# Design review: a minibinder against ZNRF1

A lone tryptophan stood on a helix at the binding site of the target, the avian E3 ubiquitin-protein ligase ZNRF1. Aliphatic side chains lay around it, and glutamates bordered this nonpolar patch.

Target sequence: MEMHFIMCLSKPRLSYNDDVLTKDAGECVICLEELLQGDTIARLPCLCIYHKSCIDSWFEVNRSCPEHPSD

Starting minibinder, 81 residues: SNAARERRRLRRAKARLSIRLRALKQQKGVSENMKSWIDFALKRAKKISSLKKMRKLLRRTIRYMRRHGYYDAAREIAKIQ

In silico complex, binder last:
């Protein structure tokens, strides 16, 4: 019997799609540096973009989007 | 020398920012997200080695706080020279 589909008792971090930016996209609010064409980024379900390494570090301590802090 | 003066100003700006950010973390009603963000900003501040980069951090901290409704905290940070 698989119990995994019902719940994950730990709070999992948000999923994201990794990508490579095709044009500059402002700043990553985690590190406060620019999001530049060619950077490896994560796109969250809320459509926010961060450097992949930044959001991975953020998710170690906070499971929500830095810009959309809804539970 | 100019370099020594700049290092003193940098240390002072870092200390003042740290005081403001830690004070905000302790206030009632501050979101878990803002508390986490403050921790990242404090780590960033430790690595800064020039006044130019410190001023950039201050501006972006102020912008983030204003975007998320922390106007009084942003105003206090804007006073840092």
């Amino acid at each position: 019997m698989e119990m995994h589909f019902i719940m994950c008792l730990s709070k999992p971090r948000l999923s994201y799609n990794d990508d490579v930016l095709t044009k500059d996209a402002g700043e990553c609010v985690i590190c406060l540096e620019e999001l530049l064409q060619g950077d490896t980024i994560a796109r969250l379900p809320c459509l926010c973009i961060y450097h992949k390494s930044c959001i991975d570090s953020w998710f170690e301590v906070n499971r929500s989007c830095p810009e959309h802090p809804s539970d | 020398s100019n370099a020594a003066r700049e290092r003193r100003r940098l240390r002072r700006a870092k200390a003042r920012l740290s005081i403001r950010l830690r004070a905000l973390k302790q206030q009632k009603g501050v979101s878990e997200n803002m508390k986490s963000w403050i921790d990242f900003a404090l780590k960033r501040a430790k690595k800064i080695s020039s006044l130019k980069k410190m001023r950039k951090l201050l501006r972006r901290t102020i912008r983030y706080m204003r975007r998320h409704g922390y106007y009084d905290a942003a105003r206090e940070i804007a006073k840092i020279q």

In the starting design, the binder's second helix laid Asn33, Ser36, Trp37 and Phe40 against that tryptophan, Trp58. Its third helix touched target Val29 and Leu32 and offered basic side chains to target Glu27, Glu33, Glu34 and Glu67.

Every structure and effect on binding described here was computed, so each is at best a plausible estimate and none is a measurement. All edits were made in the binder, each time on the best design so far.

## 1. Lys35Arg/Lys47Gln

Lys35Arg/Lys47Gln ranked far lower than the starting design. Neither lysine, both on the second helix, had kept a steady contact with the target, yet the edited binder could not be placed reliably. The contacts did not explain the loss.

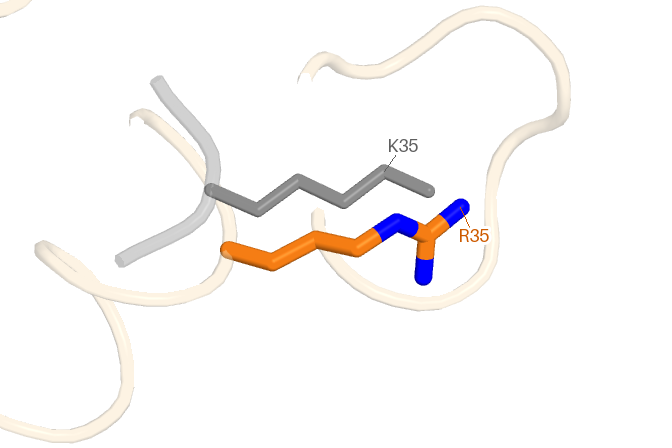
Lys35Arg is shown with the old side chain gray and the new one orange; target residues, blue in other close-ups, are too distant to be drawn. Throughout, dashed lines are the polar contacts of just the one model drawn; only those that persist from model to model count as bonds in the text.

## 2. His68Gln

His68Gln was predicted to impair binding severely. From the third helix, the histidine had rested against target Glu67 and hydrogen-bonded to it; with glutamine, no dependable binding mode emerged. Glutamine can also donate a hydrogen bond, so the ring's shape and rigidity probably mattered along with its polarity.

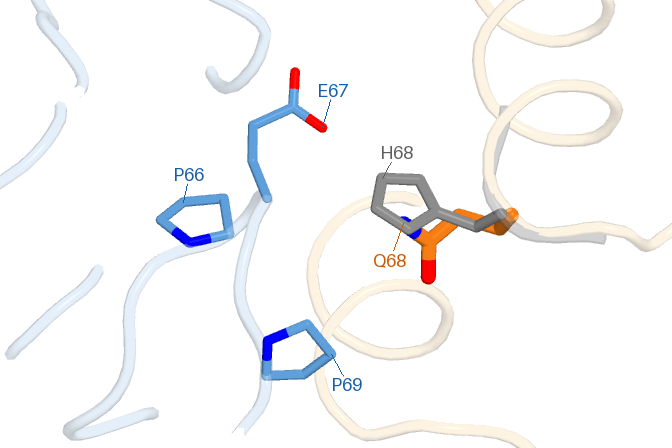
His68Gln is laid onto the earlier design's pose beside target Pro66, Glu67 and Pro69.

## 3. Phe40Tyr/Tyr64Ser

With Phe40Tyr/Tyr64Ser, predicted affinity fell steeply. Binder Phe40 had nestled among target Ile30, Ser57, Trp58 and Val61, while Tyr64, on the third helix, had touched target Val29 and hydrogen-bonded to the Pro66 backbone. The variant's placement was too uncertain to assign contacts. A hydroxyl may have been costly to bury at position 40, or serine too short at 64, but the two effects were not separated.

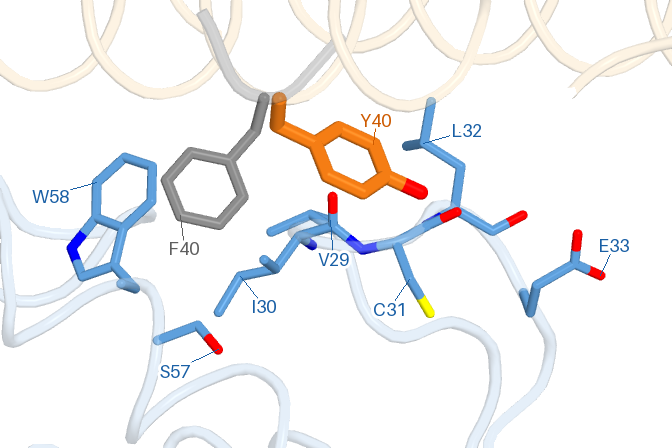
Phe40Tyr is superimposed on the earlier pose, with target residues including Ile30, Ser57 and Trp58.

## 4. Glu32Arg/Lys53Arg

Glu32Arg/Lys53Arg ranked higher than the starting design and was carried forward as the best design so far. On the second helix, Glu32 had only grazed target Asn62, whereas Arg32 hydrogen-bonded to the backbone of target Val61. On the third helix, Lys53 had lacked a steady partner, whereas Arg53 formed a salt bridge with target Glu33. Arginine's reach and the removal of a negative charge plausibly suited this acidic site, although neither edit could be credited alone.

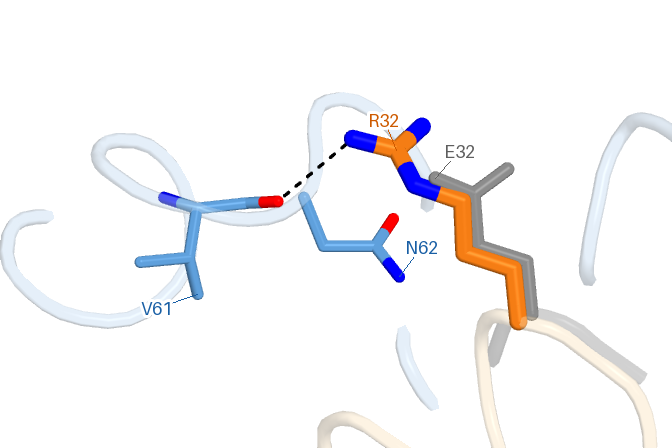
Glu32Arg appears with target Val61 and Asn62.

## 5. Ser36Phe/Arg44Lys

Ser36Phe/Arg44Lys was predicted to be highly damaging. On the second helix, Ser36 had touched target Trp58 and hydrogen-bonded to Asn62, and Arg44 had formed a salt bridge with target Glu33. No convincing complex was found after the edits. Phenylalanine may have crowded the target helix, or lysine may have been a poor substitute for arginine's broad charged group.

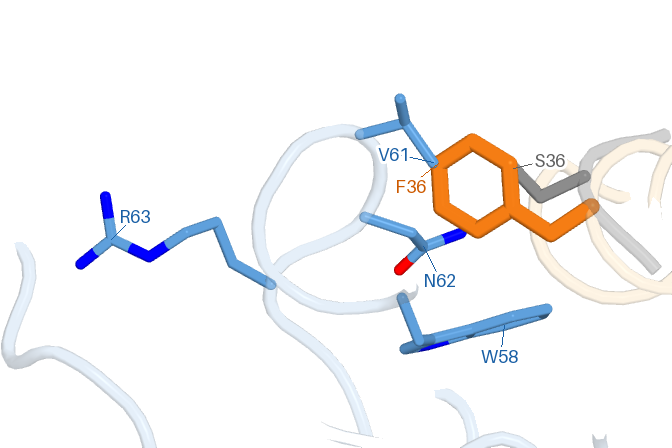
Ser36Phe is overlaid on the earlier pose near target Trp58, Val61, Asn62 and Arg63.

## 6. Arg44Ala/Tyr64Leu

Arg44Ala/Tyr64Leu was far inferior by the score, and its binding mode was unresolved. Alanine removed the charge that had paired with target Glu33. Leucine lacked both the ring that had met target Val29 and a hydroxyl to offer the Pro66 backbone. Either loss could have been responsible.

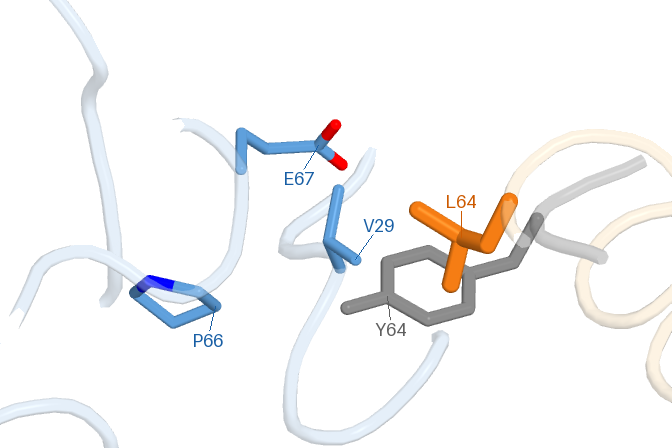
Tyr64Leu is shown with target Val29, Pro66 and Glu67.

## 7. Ser36Ile

Predicted affinity rose with Ser36Ile, which joined Arg32 and Arg53 in the best design so far. Isoleucine gave up serine's hydrogen bond to target Asn62, but still lay against Trp58 and Asn62 and now reached Val61. A compact, branched side chain probably filled the space beside the target helix more fully.

Its neighbours adjusted too. Binder Arg32 gained a hydrogen bond to target Asn62, while binder Asn33 settled against Trp58 and lost hydrogen bonds to target Ser64 and the Cys65 backbone.

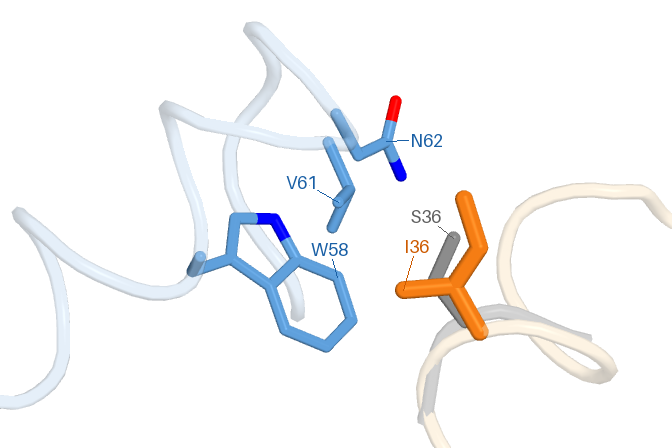
Ser36Ile is drawn beside target Trp58, Val61 and Asn62.

## 8. Arg32Lys/Ile36Thr

Arg32Lys/Ile36Thr was predicted to be tolerated, ranking about level with the best design so far, and was not adopted. Lys32 merely leaned on target Asn62, without arginine's hydrogen bonds to that residue and the Val61 backbone. Thr36 lost touch with Val61 but stayed against Trp58 and hydrogen-bonded to Asn62.

Binder Asn33 recovered its bonds to target Ser64 and Cys65 while losing its Trp58 contact and its bond to Pro66, and binder Tyr64 slipped off target Glu67. Gains and losses may have balanced. Threonine also shares isoleucine's branching near the backbone, which suggested that shape counted at position 36.

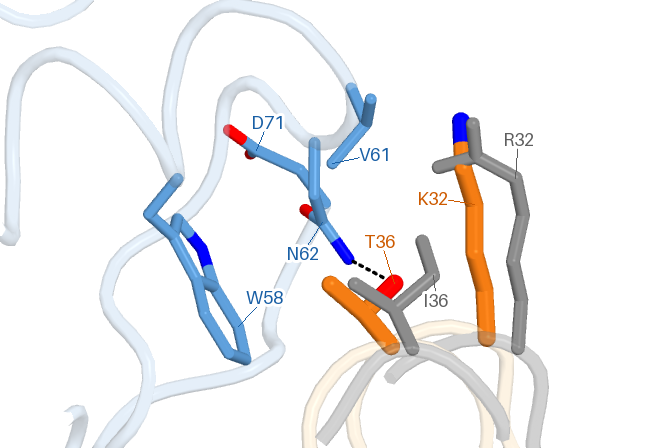
Arg32Lys/Ile36Thr appears with target Trp58, Val61, Asn62 and Asp71.

## 9. Phe40Met

Phe40Met ranked much lower than the best design so far. The phenyl ring had spanned target Ile30, Ser57, Trp58 and Val61, and without it the binder found no well-defined position. Methionine is also hydrophobic, so this patch appeared to need the breadth and rigidity of the ring as well.

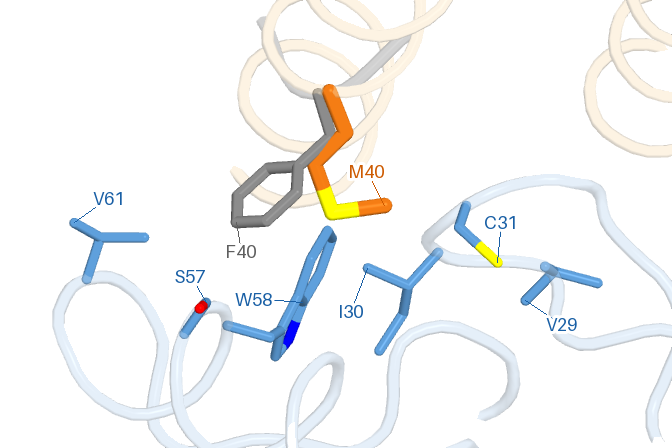
Phe40Met is placed on the earlier pose, with target residues including Ile30, Ser57, Trp58 and Val61.

## 10. Arg44Trp

A large fall in predicted affinity followed Arg44Trp. Arginine had lain along target Glu33 and paired with its charge, whereas the tryptophan variant gave no trustworthy pose. A bulky, neutral ring was probably a poor match for this acidic edge. The earlier lysine and alanine variants were consistent with a preference for arginine, although each had carried a second edit.

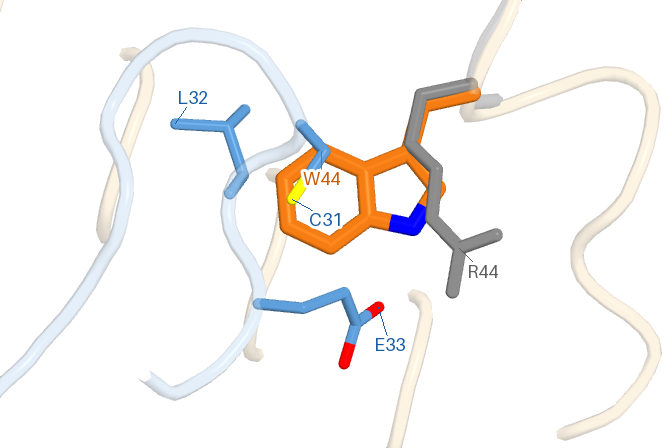
Arg44Trp is laid onto the earlier pose next to target Cys31, Leu32 and Glu33.

## 11. Arg67Lys

Arg67Lys was predicted to impair binding greatly. On the binder's third helix, both arginine and lysine rested against target Glu67 and formed a salt bridge with it, so the contacts did not account for the result. Arginine's hydrogen-bonding geometry may have mattered, since keeping the charge was not enough.

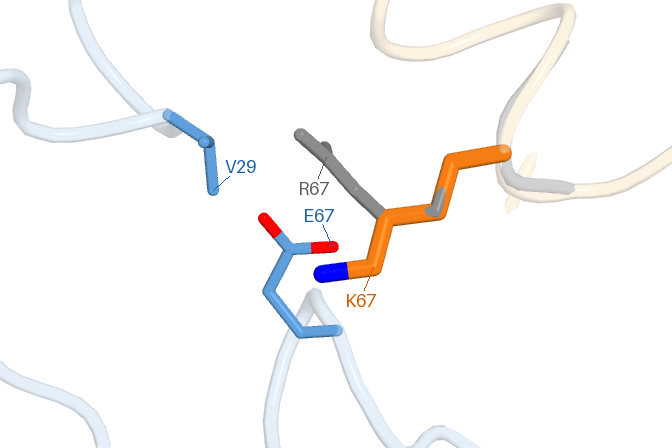
Arg67Lys is shown beside target Val29 and Glu67.

## 12. Ala41Val/Leu57Met

Ala41Val/Leu57Met was predicted to be advantageous, and both edits entered the best design so far. Ala41, on the second helix, had made no lasting contact, but valine reached target Leu32. Met57, on the third helix, touched that same residue, as leucine had before it.

Elsewhere, binder Arg32 lost its hydrogen bond to target Asn62, binder Lys56 its salt bridge to Glu33, and binder Arg67 its packing against Glu67. A closer nonpolar fit around Leu32 may have outweighed these losses, though each edit's share remained unknown.

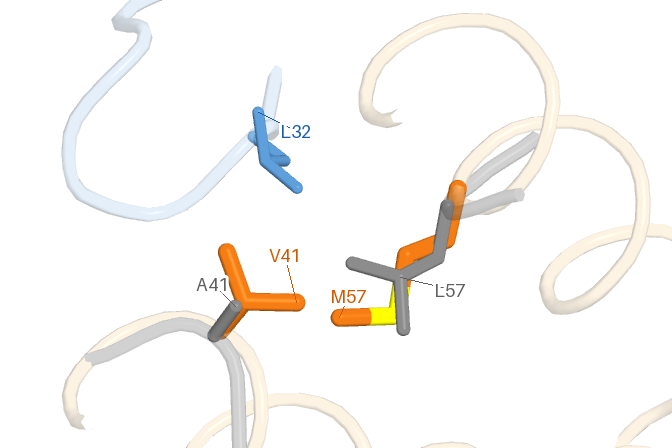
Ala41Val/Leu57Met is drawn with target Leu32.

## 13. Arg53Glu

By the score, Arg53Glu was greatly inferior. Arginine had formed a salt bridge with target Glu33, and after the charge reversal the binder could not be positioned with confidence. Repulsion between the new glutamate and the acidic target strand was a likely cause.

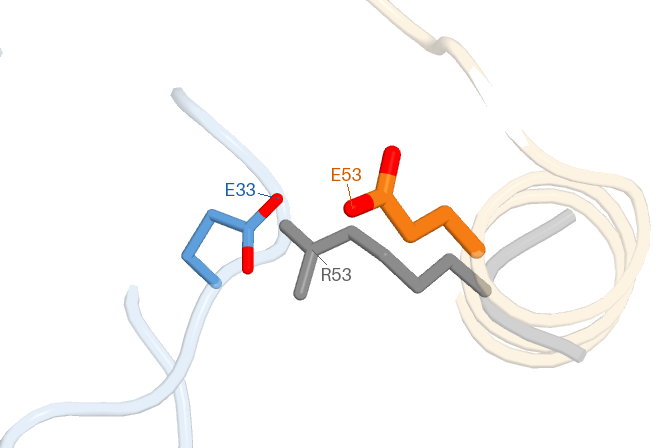
Arg53Glu appears with target Glu33.

## 14. Phe40Met

Phe40Met, now made alongside Val41 and Met57, was predicted to be severely damaging. This time a pose was obtained, in which methionine kept contact with target Trp58 but let go of Ile30, Ser57 and Val61. That supported the inference that a slender, flexible chain could not cover the patch as phenylalanine did.

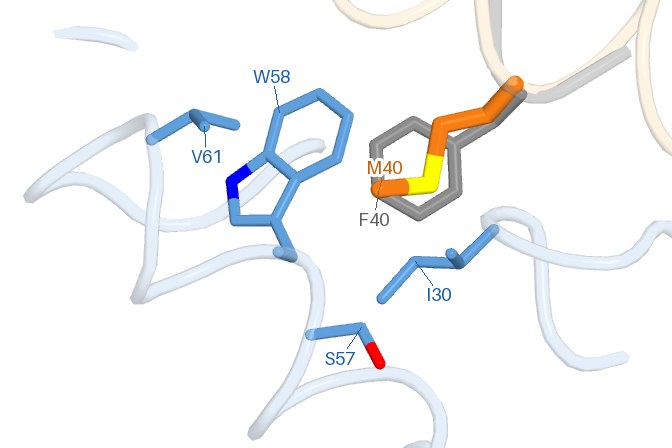
Phe40Met is shown among target Ile30, Ser57, Trp58 and Val61.

## 15. Ile36Tyr/Trp37Val

Predicted affinity fell sharply with Ile36Tyr/Trp37Val. Ile36 had fitted against target Trp58, Val61 and Asn62, while binder Trp37 had bridged target Leu32 and Trp58 and hydrogen-bonded to the Val29 backbone. The variant had no reliable placement. Valine offers neither the indole's surface nor its hydrogen-bond donor, and tyrosine may have been too large for position 36, so either edit could have done the harm.

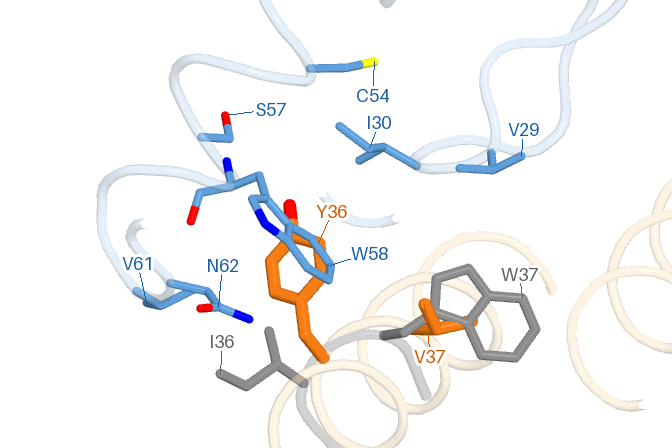
Ile36Tyr/Trp37Val is overlaid on the earlier pose, with target residues including Val29, Trp58, Val61 and Asn62.

## 16. Arg53Lys/Tyr64Met

Arg53Lys/Tyr64Met ranked far lower than the best design so far. Lys53 lost the salt bridge to target Glu33 and, as in the starting design, had no steady partner. Met64 still touched target Glu67 but lacked tyrosine's contact with Val29 and its hydrogen bond to the Pro66 backbone. Both positions shed interactions, so the blame could not be assigned to one.

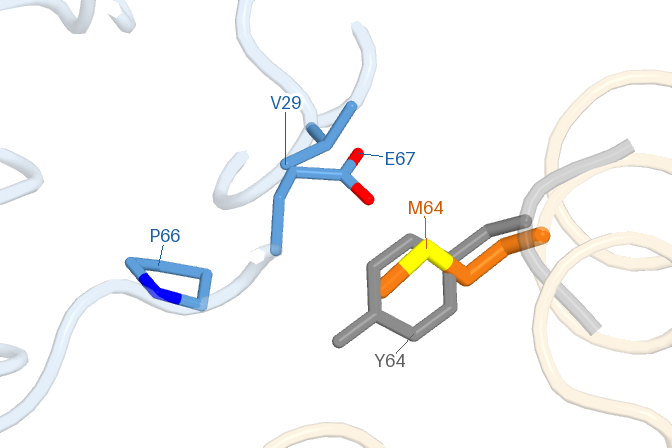
Tyr64Met is drawn near target Val29, Pro66 and Glu67.

## The final design and what the target wants

The best design overall was design 12, which carried Glu32Arg/Ser36Ile/Ala41Val/Lys53Arg/Leu57Met. It ranked far higher than the start, and its interface was predicted with confidence.

Final sequence: SNAARERRRLRRAKARLSIRLRALKQQKGVSRNMKIWIDFVLKRAKKISSLKRMRKMLRRTIRYMRRHGYYDAAREIAKIQ

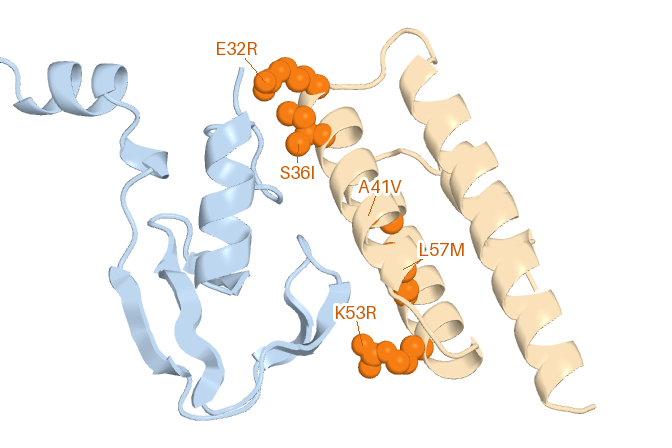
The whole final complex is shown with the target pale blue, the binder pale orange and the side chains that differ from the start as orange spheres.

The predictions favored a closely fitted nonpolar core around target Trp58 and Leu32. On the binder, this meant phenylalanine at 40, a compact branched residue such as isoleucine at 36, and the pairing of Val41 with Met57. Threonine at 36 was tolerated together with Lys32. Binder Trp37 and Tyr64 combined aromatic packing with hydrogen bonds to the target backbone and looked worth keeping, although neither was edited alone.

Around that core, the predictions favored binder arginines at 44 and 53 facing target Glu33, and binder Arg67 and His68 facing target Glu67. Binder Arg32 and Asn33 supplied hydrogen bonds near the end of the target helix. Binder Lys56, Arg60 and Arg63 between them paired with target Glu27 and Glu34, but like Asn33 they went untested.

The predictions argued against methionine at 40, an acid at 53, tryptophan at 44 and, less certainly, large aromatics at 36 or nonaromatic residues at 64. They also favored caution with seemingly conservative edits at the rim, where Arg67Lys and His68Gln each carried a large predicted cost.